Nanobody Substitutions Against an HTH cro/C1-Type Domain-Containing Protein

The target is an HTH cro/C1-type domain-containing protein, possibly one domain of it.

Target sequence: MTGPELKQLRNDLSDALERKLTAADMAKLCGLPEQGGGDTIRRWEVSGPTPSATKVLRVLAMASERYPILEKFDIFDRHDVREEDRPAKRAAFRQQMRDEARRRLG

Starting binder, a nanobody numbered sequentially along the chain shown: QVQLQESGGGLVQPGGSLRLSCAASGTSLFLLFMGWYRQAPGKERELVASIMSDGSTAYAESVEGRFTISRDNVKNTLYLQMNSLKPEDTAMYYCRDKVLDSWGQGTQVTVSS

Here is the predicted structure of the unmutated complex.
């Protein structure tokens, strides 16, 4: 993930959550420290996030329908969810990710 | 980064019970789809139980009715209550964040008379 891609992700997550996300908000969602986390996000939006942070950010992108990662990233085991039920479960999962993110941001 | 730490394993007699815990720390803890897996010596890691973001659960047939997965969102902790343990339940047990594809280090469960 490049710095510009992260900046676009912040905009797309802002649309998904129906609120303008600051760098500090993104830091909170990524689990970065309250002190300095926003500065880290701003730095990553220029130079790109670390590989480990990119993994977390791609998961957060699942809250946005602009990134159909859930459809390409199979998180379901066949014992968890039948194939015919997966589209509805992905939609419910996407909505729950939005609700939880909103709750954490306050 | 998400960090997962299992505990509660040990040696137990057949018919006994154990409760495994998985303490989670880091980002995005309870947006998550969680599972317990186990790996017996010489075998592949297999799904034992999972809990989805909506609270629905699924179990491997071999443990259904004996094991219960649960989650405490306040404590950021995943549990596996294991009852009526059998020697074939002997394995290393791992918790996994299925969304982040993150694994704990594992806790050993040994069921032996």
């Amino acid at each position: 993930m490049t710095g510009p891609e992260l900046k676009q992700l912040r905009n797309d997550l802002s649309d998904a959550l129906e609120r303008k996300l600051t760098a500090a908000d993104m830091a909170k969602l990524c689990g970065l420290p309250e002190q300095g986390g926003g500065d880290t996000i701003r730095r990553w939006e220029v130079s790109g996030p670390t590989p480990s942070a990119t993994k977390v950010l791609r998961v957060l992108a699942m809250a946005s329908e602009r990134y159909p990662i859930l459809e390409k990233f199979d998180i379901f085991d066949r014992h968890d969810v039948r194939e015919e039920d997966r589209p509805a479960k992905r939609a419910a999962f996407r909505q729950q990710m939005r609700d939880e993110a909103r709750r954490r941001l306050g | 980064q998400v960090q997962l730490q299992e505990s509660g394993g040990g040696l137990v007699q057949p018919g006994g019970s154990l409760r495994l815990s998985c303490a989670a720390s880091g980002t995005s803890l309870f947006l998550l789809f969680m599972g317990w897996y186990r790996q017996a010596p010489g075998k592949e890691r297999e799904l034992v139980a999972s809990i989805m973001s909506d609270g629905s659960t699924a179990y491997a047939e071999s443990v259904e009715g004996r094991f219960t997965i649960s989650r405490d969102n306040v404590k950021n902790t995943l549990y596996l209550q294991m009852n009526s343990l059998k020697p074939e339940d002997t394995a290393m047990y791992y918790c996994r964040d299925k969304v982040l594809d993150s694994w704990g280090q594992g806790t050993q469960v040994t069921v032996s008379s």

All structures here, and all effects on binding, are computed by a structure prediction model; none has been measured in a laboratory.

1. I'd be very thankful if you could tell me whether the Phe33Leu + Val99Leu mutant loses or gains affinity relative to the starting binder. Prediction: it gains affinity, by a large margin. The starting binder has no confidently placed complex, so there are no old contacts to compare. In the mutant, binder Leu33 rests against target Ile75, and binder Leu99 sits among target Val59, Met62, Phe73 and Phe93. Leucine plausibly suits these greasy surroundings, though the pair cannot be separated. This mutant becomes the current lead.

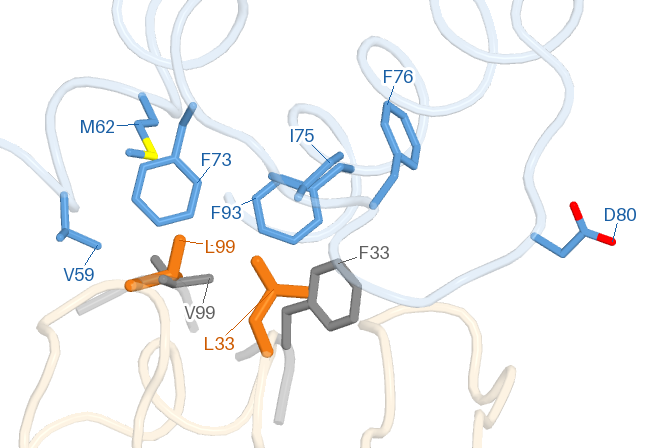
Phe33Leu + Val99Leu, with the old side chains in gray, the new ones in orange and target residues including Val59, Met62, Phe73, Ile75 and Phe93 in blue. Only one of the repeated predictions is pictured each time, with dashes for its possible hydrogen bonds; the description keeps to bonds found in a majority of the models.

2. Would swapping the current lead for the Leu29Phe + Leu33Phe mutant improve our hit against the target? Prediction: no, a setback, and a plain one. Binder Leu29 touches target Leu60, Glu100 and Ala101; Phe29 instead meets Gly31 and Arg104, with a backbone hydrogen bond to Arg104. Phe33 keeps Ile75 and adds Phe76. Elsewhere, binder Ser53 and Ser56 gain contacts with Gln96 and Lys89, while Leu47, Met52 and Ala58 lose theirs with Arg78 and His79. The bulkier rings may shift the binder's footing, but neither can be blamed alone. The current lead stays.

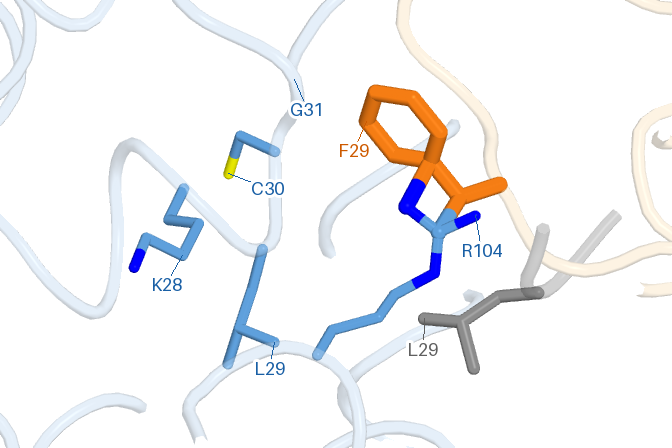
Leu29Phe, with the old binder laid onto the new pose, near target Leu29, Gly31 and Arg104.

3. If you can, please tell me: with the Asp54Phe + Ala58Leu mutant, does the binder become less sticky toward the target? Prediction: yes, far less sticky. In the current lead, binder Asp54 forms a salt bridge with target Lys89, and binder Ala58 packs against target His79. With both substitutions, the model no longer settles on a trustworthy complex. Phenylalanine has no charge to offer Lys89, which may contribute, but this pair does not show which substitution does the damage. The current lead stays.

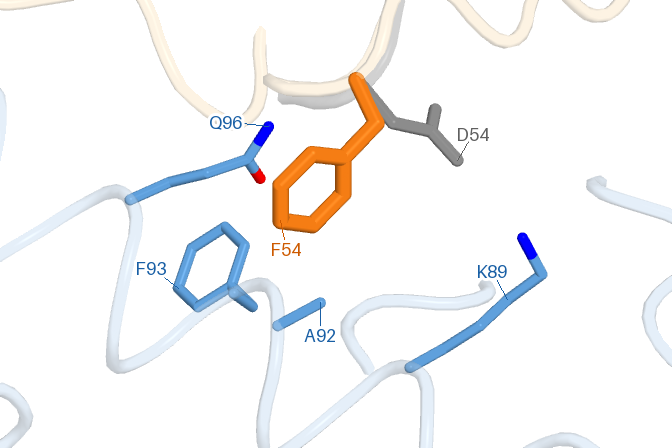
Asp54Phe, laid onto the earlier design's pose, near target Lys89, Ala92, Phe93 and Gln96.

4. We would like to know, if possible, whether the Gly26Gln + Leu29Met + Ala58Tyr mutant should be considered a downgrade from the current lead. Prediction: no, essentially a lateral move. Position 26 has only marginal contact either way, with target Gly31 before and Arg104 after. Met29 keeps target Leu60 and Glu100, trading Ala101 for the target's own Leu29. Tyr58 keeps His79 and adds Arg78. Methionine is flexible and greasy like leucine, which may be why the contacts there change little. The current lead stays.

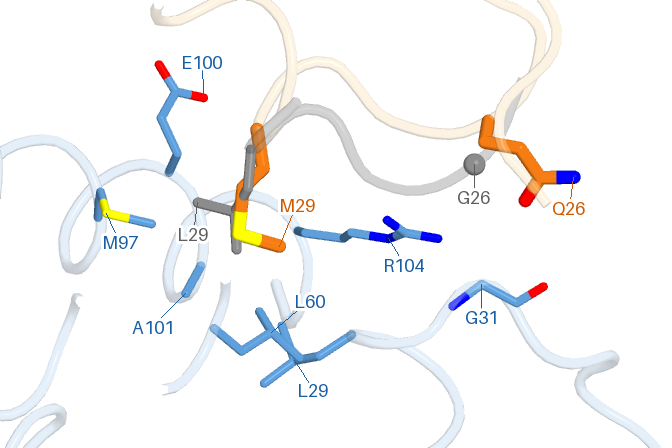
Gly26Gln + Leu29Met, near target Leu29, Gly31, Leu60, Glu100 and Arg104.

5. Describe the binding consequence of the Ser28Lys + Met52Lys mutant. Prediction: decline, and a steep one. In the current lead, binder Met52 packs against target Phe76 and His79, while binder Ser28 only grazes target Arg104. The mutant yields no complex the model trusts. A likely reason is charge: one lysine replaces a greasy side chain, and the other is placed near an arginine that is also positive. The two effects remain entangled. The current lead stays.

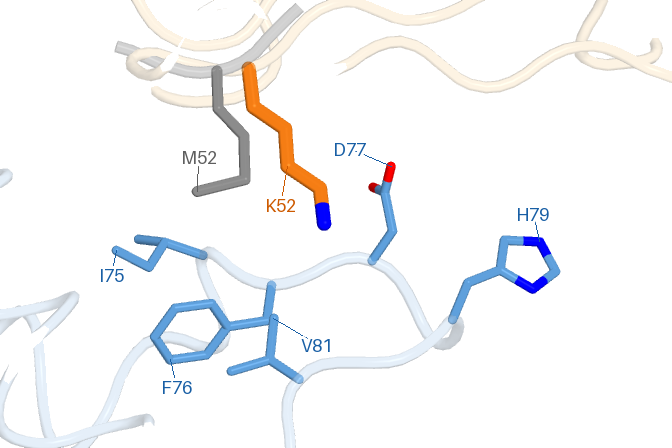
Met52Lys, near target Ile75, Phe76, Asp77 and His79.

6. Will the target be bound less tightly after Leu33Ile + Ile51Pro + Leu100Asn? Prediction: yes, much less tightly. In the current lead, binder Leu33 packs on target Ile75, Ile51 lies at the edge of His79, and Leu100 packs on Val56 and Val59 while its backbone hydrogen-bonds to Lys55. No dependable placement survives the three substitutions. Asparagine's polar side chain seems a poor match for two valines, but the share of each substitution is unknown. The current lead stays.

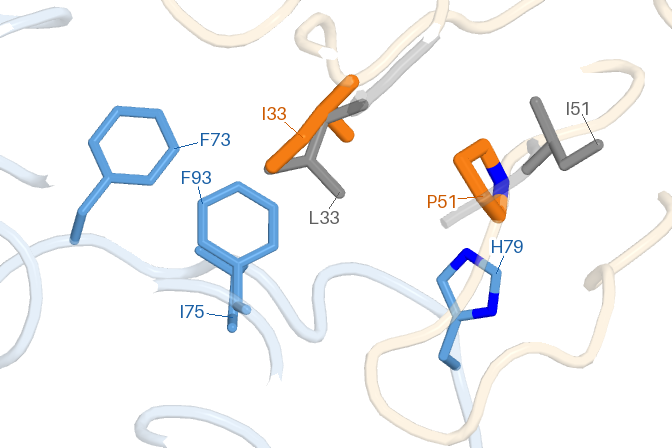
Leu33Ile + Ile51Pro, laid onto the earlier design's pose, near target Phe73, Ile75, His79 and Phe93.

7. I'd be very thankful if you could tell me whether the Ala58Leu mutant loses or gains affinity relative to the current lead. Prediction: it loses affinity, heavily. Binder Ala58 packs against target His79 in the current lead; with leucine there, the complex can no longer be placed with confidence. This single substitution is therefore enough to undo the predicted binding, which casts new light on the third mutant. Size alone is not the explanation, since the larger tyrosine is tolerated here in the fourth mutant, and the contacts do not reveal why leucine fares so differently. The current lead stays.

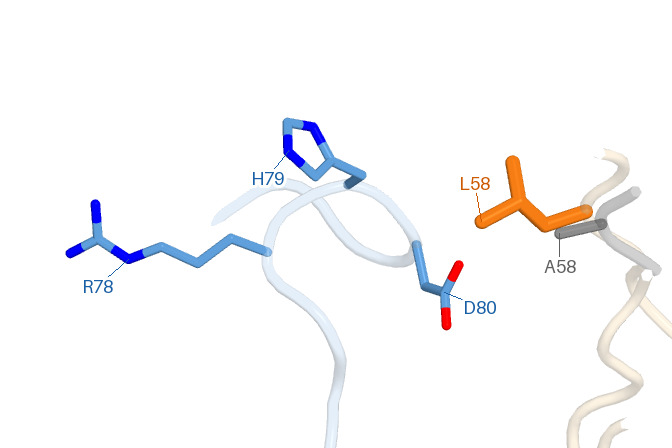
Ala58Leu, near target Arg78, His79 and Asp80.

8. Would swapping the current lead for the Ser50Gly + Lys98Ile mutant improve our hit against the target? Prediction: no, a setback, and a large one. Binder Ser50 hydrogen-bonds to target His79 and packs against it, while binder Lys98 forms a salt bridge with target Asp77. Glycine has no side chain to make that hydrogen bond, and isoleucine carries no charge for the aspartate. Losing both polar links is a reasonable explanation for the absence of a confident complex, though the pair hides their separate weights. The current lead stays.

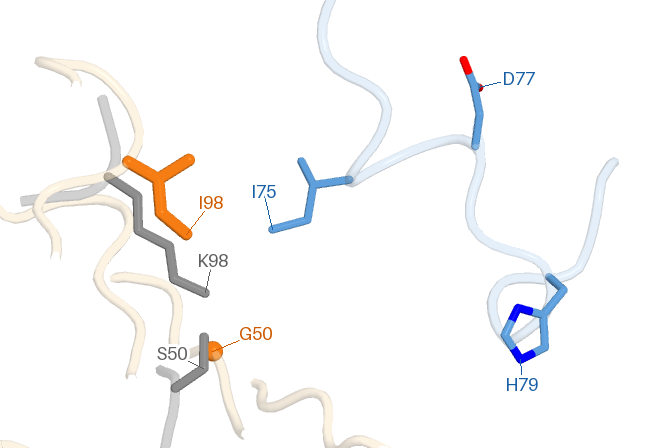
Ser50Gly + Lys98Ile, near target Ile75, Asp77 and His79.

9. If you can, please tell me: with the Leu99Ser mutant, does the binder become less sticky toward the target? Prediction: yes, far less sticky. Binder Leu99 is surrounded by target Val59, Met62, Phe73 and Phe93, all of them hydrophobic. Serine is smaller and polar, so it probably cannot replace that greasy contact, and the model finds no convincing pose. Because nothing else changes, the predicted loss belongs to this position. The current lead stays.

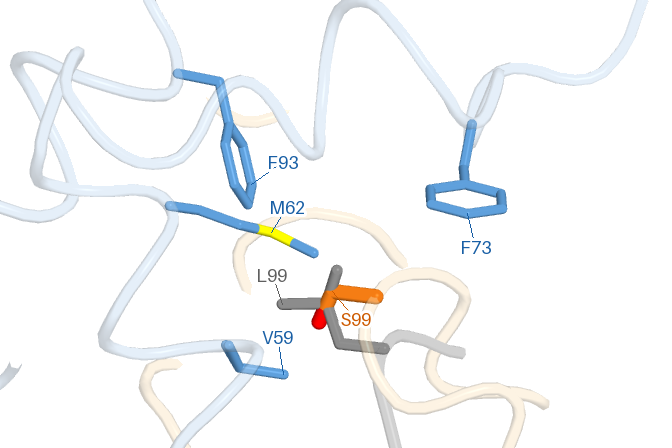
Leu99Ser, near target Val59, Met62, Phe73 and Phe93.

10. We would like to know, if possible, whether the Leu100Asp mutant should be considered a downgrade from the current lead. Prediction: yes, a severe downgrade. Binder Leu100 packs its side chain against target Val56 and Val59, and its backbone hydrogen-bonds to Lys55. Aspartate puts a negative charge beside the two valines, a likely reason that the predicted complex falls apart. The nearby lysine evidently does not rescue it. The current lead stays.

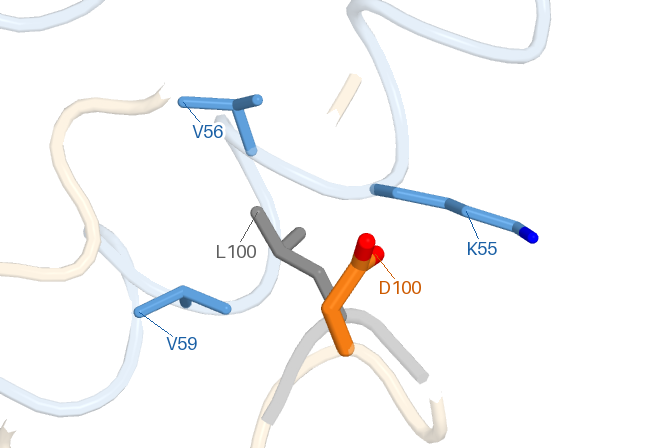
Leu100Asp, near target Lys55, Val56 and Val59.

11. Describe the binding consequence of the Ser28His + Phe30Glu mutant. Prediction: decline, again a large one. In the current lead, binder Phe30 packs against target Val56 and Val59, and binder Ser28 lies loosely beside Arg104. The mutant has no reliably modelled interface. Exchanging an aromatic ring for a charged glutamate next to valines is the more obvious chemical mismatch, but the histidine arrives at the same time and cannot be cleared. The current lead stays.

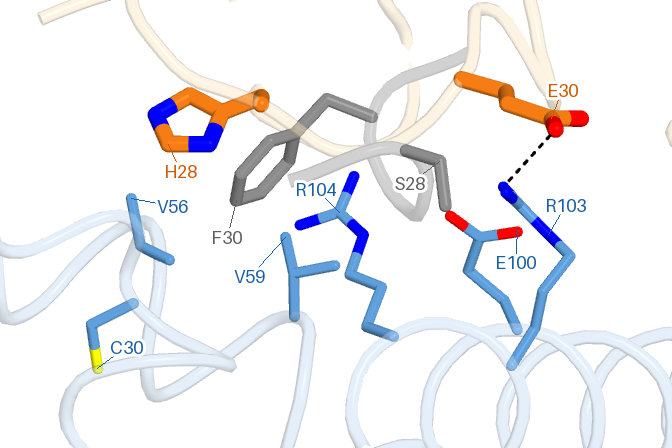
Ser28His + Phe30Glu, near target Val56, Val59, Glu100 and Arg104.

12. Will the target be bound less tightly after Ser56Ile? Prediction: yes, less tightly, though the complex is not lost. Binder Ser56 only skims target His79; Ile56 skims both His79 and Lys89. Elsewhere, binder Leu29 gains a contact with the target's Leu29. On paper nothing is given up, so the listed contacts do not explain the decline. It is a useful warning that counting neighbors does not settle a prediction. The current lead stays.

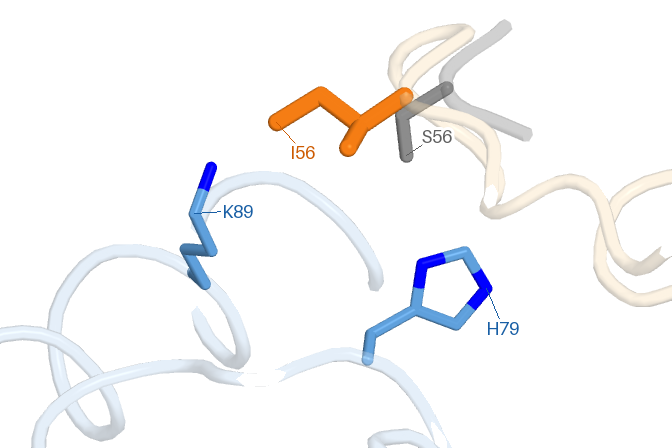
Ser56Ile, near target His79 and Lys89.

13. I'd be very thankful if you could tell me whether the Leu33Arg mutant loses or gains affinity relative to the current lead. Prediction: it loses affinity, by a wide margin. Binder Leu33 packs against target Ile75. Arginine is long and positively charged, and probably pays too much to sit against that greasy residue; the model gives no firm pose. With one substitution only, the predicted failure is tied to position 33. The current lead stays.

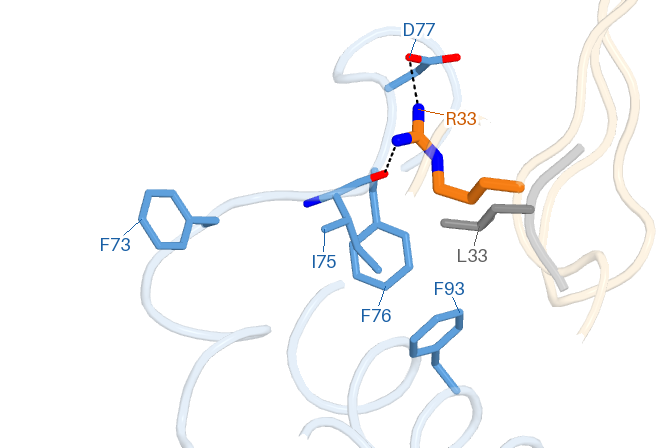
Leu33Arg, near target Phe73, Ile75, Phe76, Asp77 and Phe93.

14. Would swapping the current lead for the Asp54Leu + Leu99Tyr mutant improve our hit against the target? Prediction: no, a major setback. Binder Asp54 has its salt bridge with target Lys89, and binder Leu99 its hydrophobic setting of Val59, Met62, Phe73 and Phe93. Leucine at 54 cannot pair with the lysine's charge, and tyrosine at 99 is larger and carries a polar hydroxyl. Either might account for the missing confident complex; the pair does not say which. The current lead stays.

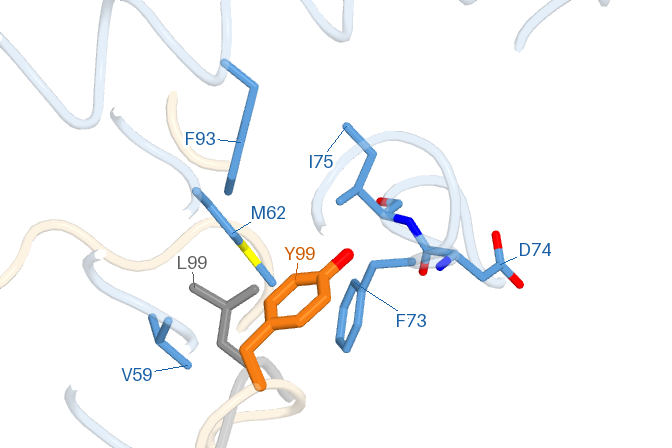
Leu99Tyr, laid onto the earlier design's pose, near target Val59, Met62, Phe73 and Phe93.

15. If you can, please tell me: with the Lys98Ser + Asp101Leu mutant, does the binder become less sticky toward the target? Prediction: yes, much less sticky. Binder Lys98 is in a salt bridge with target Asp77, and binder Asp101 sits at the fringe of target Lys55. Both substitutions remove a charge lying near an opposite one, which plausibly weakens the match, and no credible pose remains. Lys98 has the firmer contact of the two, but its share is not isolated. The current lead stays.

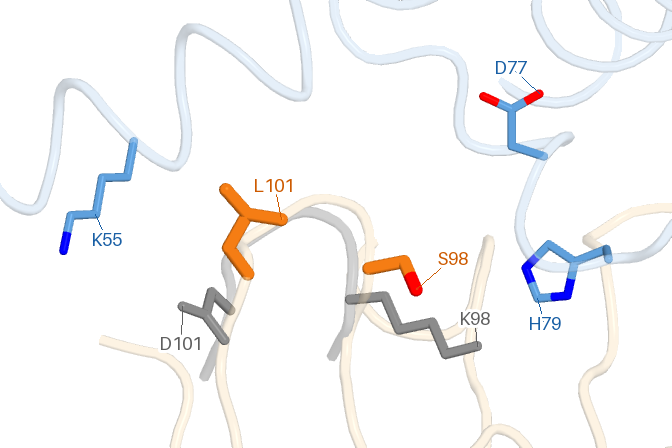
Lys98Ser + Asp101Leu, near target Lys55, Asp77 and His79.

16. We would like to know, if possible, whether the Ser53Tyr mutant should be considered a downgrade from the current lead. Prediction: no, an upgrade, and a clear one. Binder Ser53 touches target Phe93 and hydrogen-bonds to Gln96 through both side chain and backbone. Tyr53 keeps the backbone bond, packs on Ala92, Phe93 and Gln96, and gains a side-chain hydrogen bond to the backbone of Lys89. A large aromatic ring with a hydroxyl can offer both kinds of contact, which probably helps. This mutant becomes the current lead.

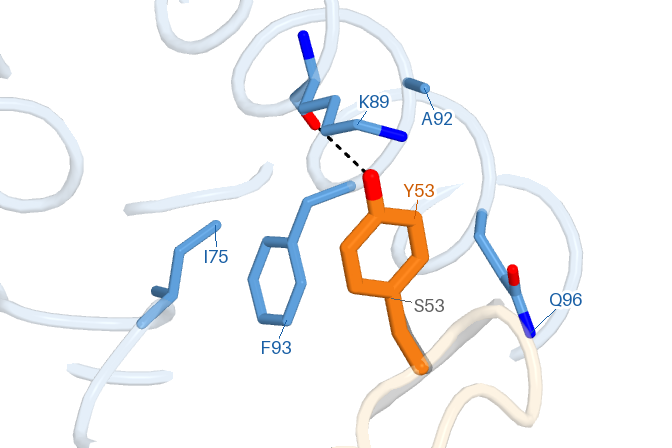
Ser53Tyr, near target Lys89, Ala92, Phe93 and Gln96.

17. Describe the binding consequence of the Ser28Asn + Leu29Pro + Leu33Arg mutant. Prediction: decline, and a drastic one. In the new lead, binder Leu29 packs on target Val56, Val59 and Leu60, Leu33 on Phe73, Ile75 and Phe93, and Ser28 barely meets Arg104. None of this is recovered in a confident complex. Leu33Arg alone was already ruinous in the earlier lead, so its charge among greasy residues may suffice here too; the other two substitutions cannot be judged. The current lead stays.

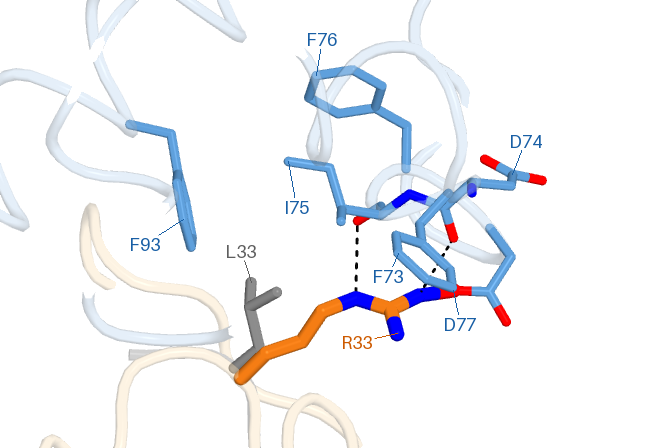
Leu33Arg from the Ser28Asn + Leu29Pro + Leu33Arg mutant, near target Phe73, Ile75, Asp77 and Phe93.

18. Will the target be bound less tightly after Leu29Ser + Phe30Trp + Thr57Glu? Prediction: no, more tightly, by a clear step. Binder Phe30 packs on target Glu100 and Arg104; Trp30 keeps both and adds Leu29, Leu60, Met97 and Ala101. Ser29 gives up Val56, Val59 and Leu60 for a faint touch on Arg104, and position 57 stays at the edge of His79. Binder Ser28 newly packs on Val56, Tyr53 on Lys89, and Asn76 hydrogen-bonds to Arg104. Tryptophan's larger aromatic surface is a plausible contributor, but the three substitutions share the credit. This mutant becomes the current lead.

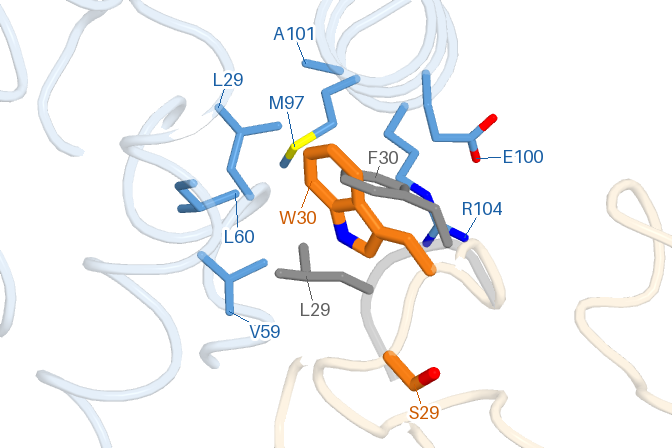
Leu29Ser + Phe30Trp, near target Leu29, Leu60, Met97, Glu100, Ala101 and Arg104.

19. I'd be very thankful if you could tell me whether the Leu32Ile mutant loses or gains affinity relative to the current lead. Prediction: it loses affinity, and the loss is large. Binder Leu32 packs on target Phe93, Gln96 and Met97; Ile32 keeps Phe93 and Met97 but drops Gln96. Binder Leu33 also loses Phe93, while Thr27 gains a backbone hydrogen bond to Arg104. Isoleucine is just as greasy as leucine but branches differently, so shape may matter here; even so, these modest changes do not fully explain so big a fall. The current lead stays.

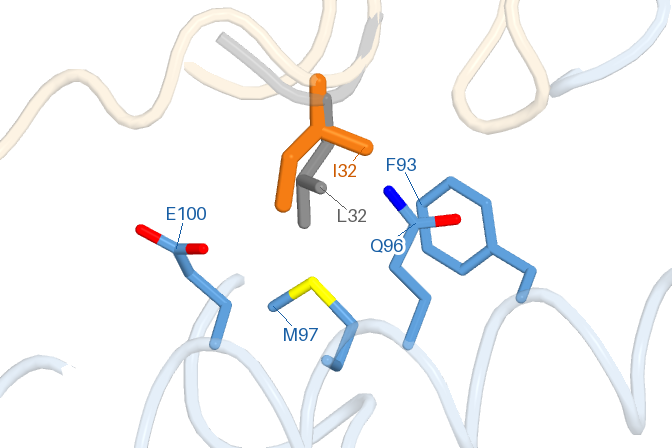
Leu32Ile, near target Phe93, Gln96, Met97 and Glu100.

The best design overall is therefore the eighteenth mutant, which carries Leu29Ser, Phe30Trp, Phe33Leu, Ser53Tyr, Thr57Glu and Val99Leu relative to the start. It is predicted to bind far better than the starting binder.

Final binder sequence: QVQLQESGGGLVQPGGSLRLSCAASGTSSWLLLMGWYRQAPGKERELVASIMYDGSEAYAESVEGRFTISRDNVKNTLYLQMNSLKPEDTAMYYCRDKLLDSWGQGTQVTVSS

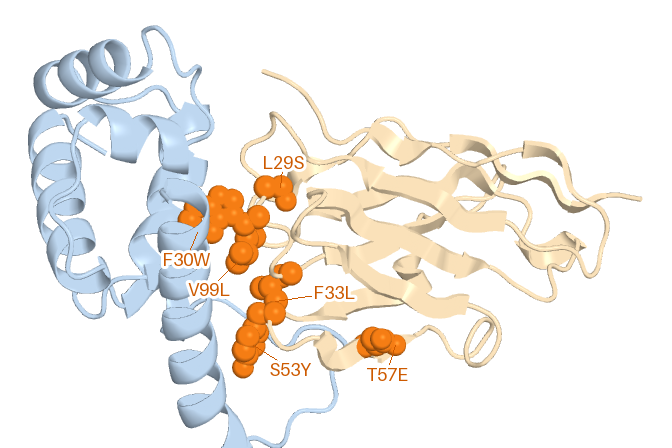
The whole final complex, with the target in pale blue, the binder in pale orange and the side chains that differ from the start as orange spheres.

What does this target want from a binder? The predictions favor greasy side chains at the center. Leucine at binder position 99 suits target Val59, Met62, Phe73 and Phe93, and serine there fails alone. Leucine at 100 suits Val56 and Val59, where aspartate fails alone. Leucine at 33 suits Ile75 and Phe93; arginine fails alone, and phenylalanine does worse alongside a second substitution. Position 32 also favors leucine, even over isoleucine.

Around that center, the predictions favor aromatic reach. Tyrosine at 53 is supported by a single substitution, and meets Lys89, Ala92, Phe93 and Gln96. Tryptophan at 30 covers Leu29, Leu60, Met97, Glu100, Ala101 and Arg104, though its benefit is seen only in company. Position 29 looks more adaptable: methionine and serine each appear in mutants that hold or gain ground.

Polar partners appear worth keeping: Asp54 with Lys89, Lys98 with Asp77, and Ser50 with His79. Every mutant that removes one of them collapses, but always with another substitution present, so this advice is tentative. The same caution applies to Met52, beside Phe76 and His79, where lysine fails together with a second lysine at 28.

At 58, alanine is the safe choice; tyrosine is tolerated in one combination, while leucine fails alone. At 56, serine is favored over isoleucine. Above all, the predictions advise against placing charge against the target's greasy residues, and against assuming that a similar side chain, or an extra contact, will do no harm.